Editing a minibinder against a plant LEA-2 protein

The target is a late embryogenesis abundant protein of the LEA-2 subgroup, from the flowering-plant group Pentapetalae; the sequence used may be a single domain of it. The binding site lies mostly on beta strands, which a 66-residue minibinder meets chiefly with its third helix and a terminal strand.

Target sequence: MSQVFSKSPEHFLAFIFLIWLTLHPAKPQFALREADIYQLSLSGTHLLNSSIQFTLLSRNPNKKVGIYYDELQAFAAYKGQQITFYSFLPPFYQGHEESNLLTTSLQGTGLPVALSFGYEVEHDQTAGRIVLNLKVNGKLRWKVGTWVSGRYRFNVNCVSVMSFGPNAPTAPLSSNQAAQCSTAV

Starting binder: MIEKYYEMLIKALKKDRKEFQELLTKILKELFKTYSEEEALELYRMVKRYALKNGYDDLKIFVKIR

All structures and outcomes here are computed, so "better" and "worse" describe predictions rather than measured affinities. Each round edits the template, meaning the best design so far.

Round 1. Problem: Binder Lys48, in helix 3, forms a salt bridge with target Asp36. What does K48L do? Solution: The design comes out far ahead in the prediction and becomes the template. Leu48 packs against target Thr103, suggesting that a nonpolar side chain suits this part of the sheet better than a flexible, charged one.

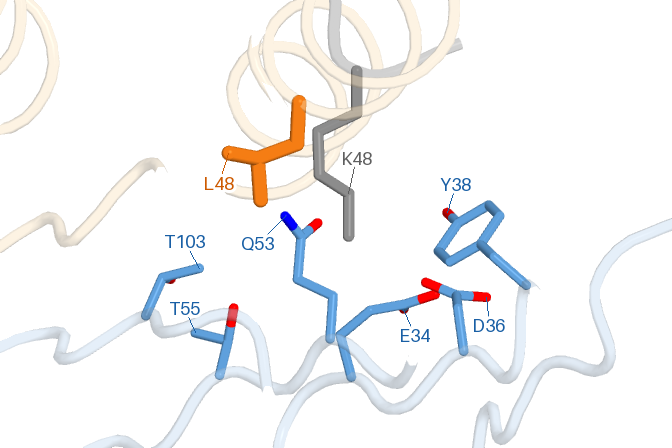
K48L near target Asp36 and Thr103, with the old side chain gray, the new one orange and target residues blue. These views use one predicted model apiece and draw its polar contacts as dashes; the text counts only contacts that most of the models share.

Round 2. Problem: Binder Phe32, in helix 2, rests against target Leu101. How does F32M fare? Solution: It is predicted to bind worse, so Phe32 stays. Methionine makes no lasting target contact, perhaps because it lacks the ring's rigid bulk.

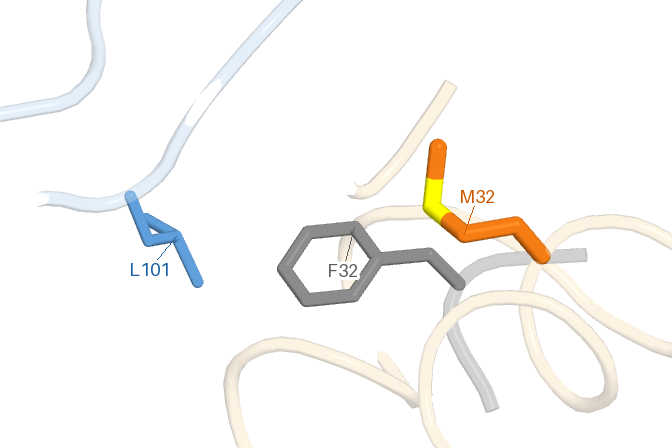
F32M beside target Leu101.

Round 3. Problem: Binder Leu41, in helix 3, lies against target Arg33 and Leu101. What follows from L41D? Solution: The design falls far behind in the prediction and is dropped. No reliable pose emerges, so its contacts cannot be read. Burying a carboxylate beside Leu101 probably costs more than pairing with Arg33 could repay.

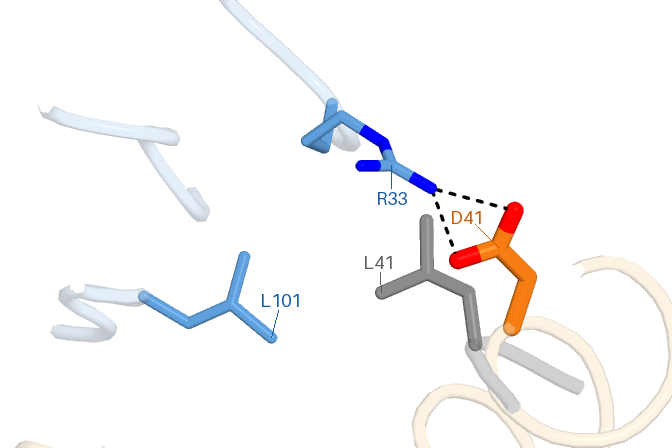
L41D with target Arg33 and Leu101.

Round 4. Problem: In binder helix 3, Tyr44 contacts target Thr55 and hydrogen-bonds to Thr103, while Leu52 meets target Tyr38. The binder's terminal Arg66 hydrogen-bonds to the backbone of target His96 and Glu97 and lies against Glu97 and Glu98. What does Y44T/L52Q/R66Y do? Solution: Predicted binding is worse, and the template stands. Thr44 only grazes target Leu101 and Thr103, Gln52 adds a hydrogen bond to target Ser51, and Tyr66 keeps only Glu98 of those partners. Losing the broad Tyr44 ring is a plausible cause, but no edit is isolated.

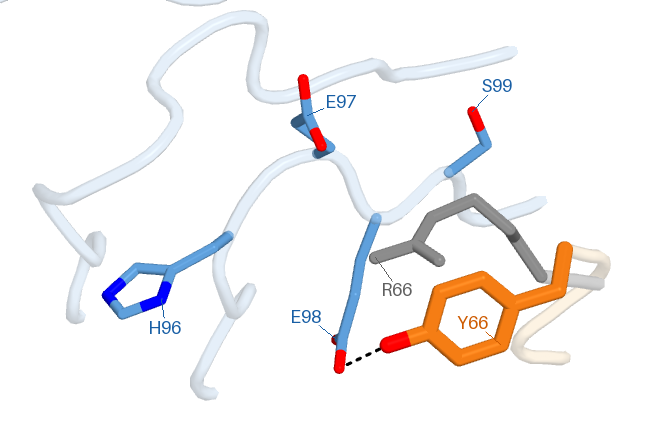
R66Y near target His96, Glu97 and Glu98.

Round 5. Problem: In the binder's loop, Asp57 has a backbone hydrogen bond to target Ser105, and Leu59 brushes target Thr103, Thr104 and Ser105. Where does D57N/L59Y land? Solution: It comes out behind in the prediction and is discarded. Asn57 keeps the bond and reaches target Tyr38, Tyr59 makes only glancing contacts, and binder Ile65 loses target Leu57. The ring may add bulk without useful packing.

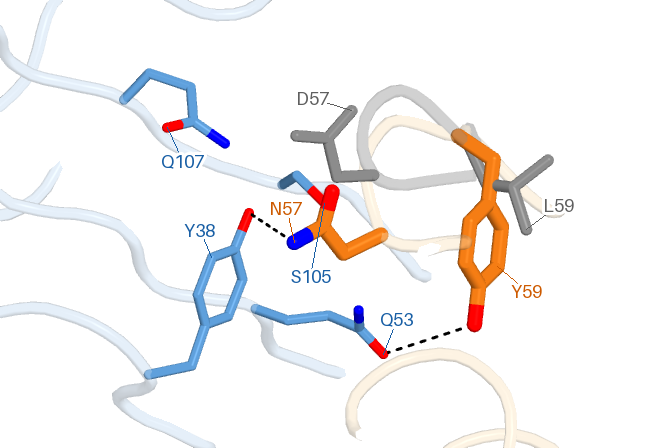
D57N/L59Y near target Tyr38, Gln53 and Ser105.

Round 6. Problem: Binder Arg45 forms a salt bridge with target Glu34 and hydrogen-bonds to the Arg33 backbone. Binder Leu52 meets target Tyr38, and Ile65, in the binder's strand, touches target Leu57, Ser99 and Leu101. How does R45K/L52Y/I65V compare? Solution: It is predicted to bind better, and all three edits carry forward. Lys45 keeps the salt bridge, Tyr52 stays on Tyr38, and Val65 gives up only Leu57. Binder Arg49 also pairs with Glu34. That bridge or ring-to-ring packing may help, though the credit cannot be divided.

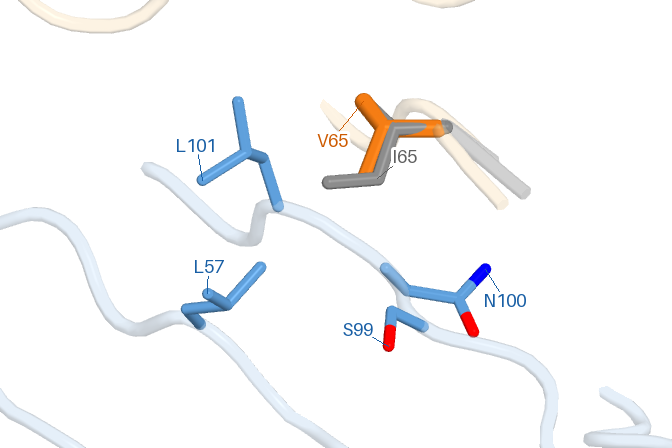
I65V among target Leu57, Ser99 and Leu101.

Round 7. Problem: Binder Ile61 and Val63 pair backbone to backbone with target Thr103 and Leu101, respectively. What happens with I61M/V63A? Solution: The prediction puts it behind the template, which stays. Both pairings survive, but binder Phe62 loses target Phe92. Beta-branched residues favor strands, so replacing them may loosen this one.

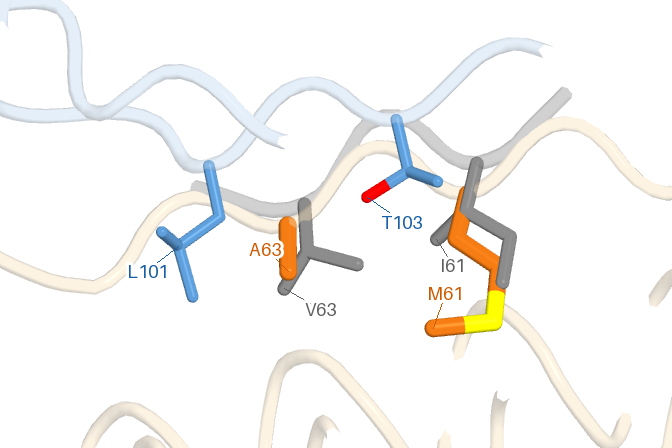
I61M/V63A alongside target Leu101 and Thr103.

Round 8. Problem: Binder Leu48 touches target Thr103; binder Phe62 lies on target Phe92, Asn100 and Leu102; and binder Val65 meets target Ser99 and Leu101. What does L48I/F62Y/V65L do? Solution: It is predicted to bind worse and is set aside. Ile48 shifts to target Gln53, Tyr62 adds a hydrogen bond to Asn100, and Leu65 stops packing against Ser99 but keeps its backbone bond. Poorer fit may outweigh the added hydrogen bonding, with no single edit clearly responsible.

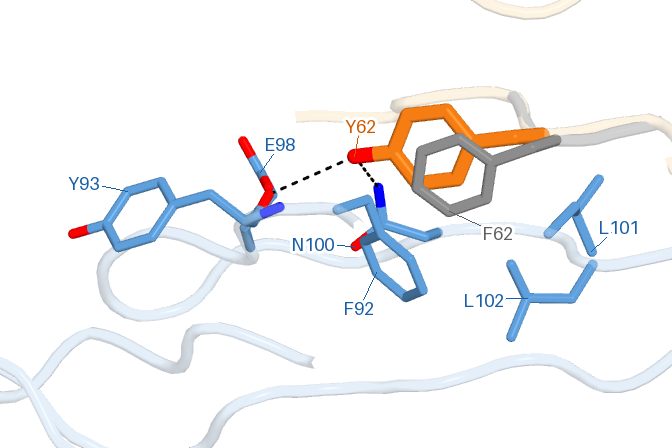
F62Y near target Phe92, Asn100 and Leu102.

Round 9. Problem: Binder Arg66 now pairs with the backbone of target Ser99. What is the effect of R66K? Solution: The prediction is about level, so Arg66 remains. Lysine keeps the bond and packs against Ser99, as might be expected of a conservative swap at a backbone contact.

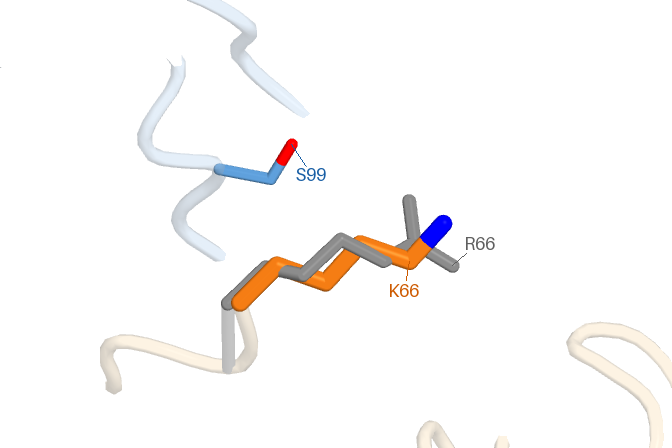
R66K beside target Ser99.

Round 10. Problem: Binder Leu13, in helix 1, has no persistent target contact. How does L13F fare? Solution: It comes out ahead in the prediction and joins the template. Phe13 also stays off the target, but the binder's loop gains backbone hydrogen bonds, from Asp57 to target Gln107 and from Leu59 to target Ser105. Changed packing within the binder may reposition the loop.

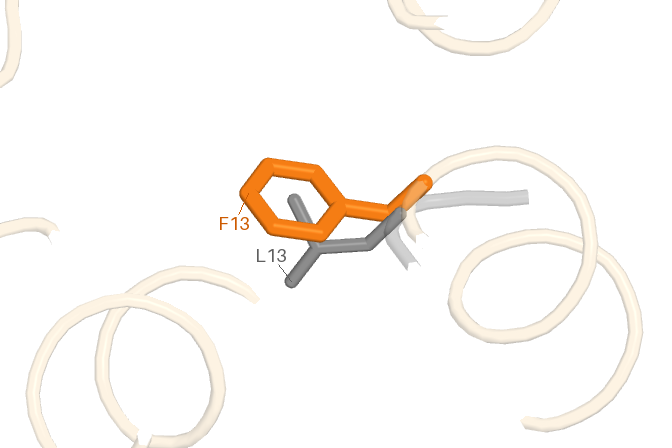
L13F, with no target residue near enough to draw.

Round 11. Problem: Binder Asp57 now has backbone hydrogen bonds to target Ser105 and Gln107. What does D57N do alone? Solution: Predicted binding is essentially unchanged, and Asp57 stays. Asn57 retains only the Gln107 bond. The charge seems dispensable, which points toward L59Y as the liability in round 5, although that template differs.

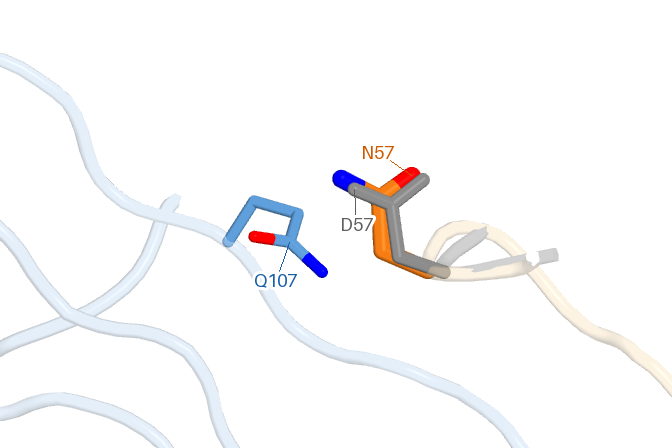
D57N beside target Gln107.

Round 12. Problem: Binder Arg49, in helix 3, holds no stable target contact in this template. Where does R49L land? Solution: It roughly ties in the prediction and is not adopted. Leucine finds no partner either, which probably explains the tie.

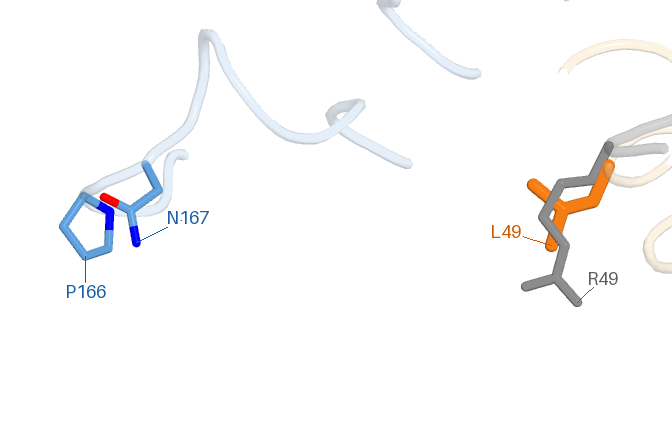
R49L with target Pro166 and Asn167.

Round 13. Problem: Binder Val65 pairs with the backbone of target Ser99 and packs against Ser99 and Leu101. What follows from V65A? Solution: It is predicted to bind far worse, so valine stays. Alanine holds Ser99 but loses Leu101, and binder Leu59 and Arg66 each lose a backbone hydrogen bond. The small side chain probably anchors the strand poorly.

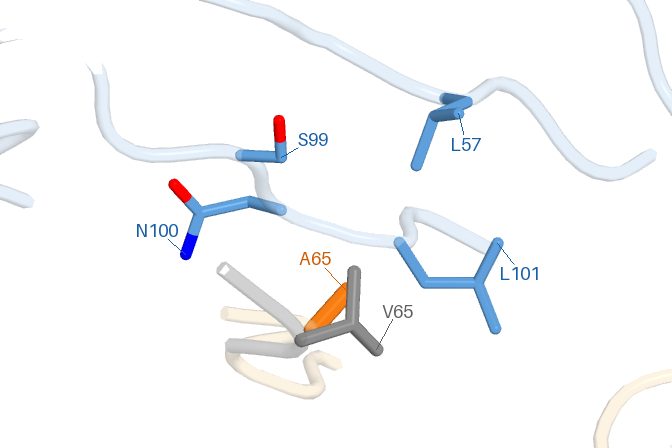
V65A near target Ser99, Asn100 and Leu101.

Round 14. Problem: Binder Gln21, in helix 2, lacks a regular target partner. How does Q21I compare? Solution: The prediction hardly moves, and the template is kept. Binder Val63 gains packing against target Leu101, but Ile21 seems too remote to matter.

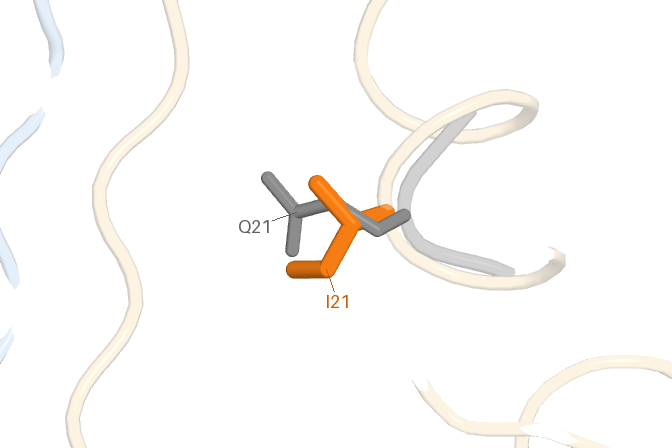
Q21I, with no target residue within drawing distance.

Round 15. Problem: Binder Thr25, in helix 2, makes no lasting target contact, while binder Arg66 pairs with the backbone of target Ser99. What does T25K/R66G do? Solution: It is predicted to bind better and becomes the template. Lys25 stays off the target, and Gly66 preserves the pairing without a side chain. Binder Val65 gains target Asn100, while binder Leu48 loses target Thr103. These contacts do not explain the gain, and neither edit is tested alone.

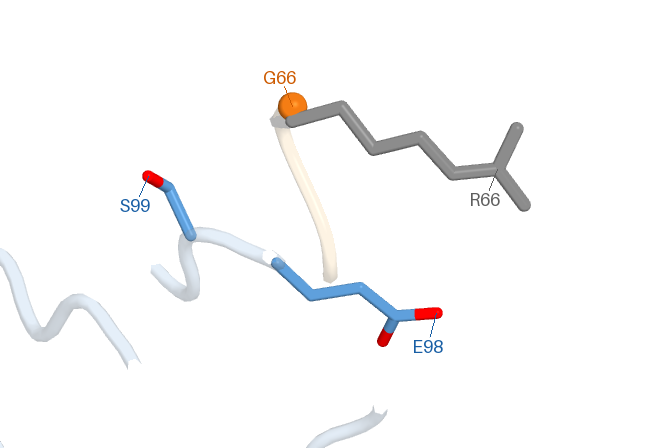
R66G beside target Glu98 and Ser99.

The best design overall carries L13F/T25K/R45K/K48L/L52Y/I65V/R66G and is predicted to bind far better than the start.

Final binder: MIEKYYEMLIKAFKKDRKEFQELLKKILKELFKTYSEEEALELYKMVLRYAYKNGYDDLKIFVKVG

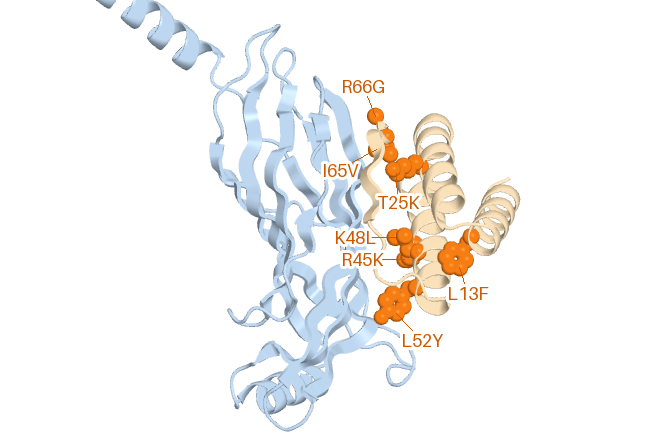
The final complex, with the target pale blue, the binder pale orange and side chains that differ from the start as orange spheres.

The predictions favor a binder whose loop and strand, from position 59 to 66, pair with the target backbone at Ser105, Thr103, Leu101 and Ser99. The preferred strand has beta-branched residues at 61, 63 and 65, with Phe62 against target Leu89, Pro90, Phe92 and Leu102. Position 66 needs no side chain.

On helix 3, they favor leucine at 41, against target Arg33 and Leu101, and leucine over lysine at 48. The best design also places Tyr44 over target Thr55 and Thr103, and Tyr52 on target Tyr38. Binder Glu37, Arg49 and Lys64 meet opposite charges, though the Arg49 bridges come and go. In the supporting helices, phenylalanine is preferred at 13 and 32.

The clearest things to avoid are aspartate at 41 and alanine at 65. Shrinking Tyr44 and enlarging Leu59 are also suspect, although each is tested only alongside other edits.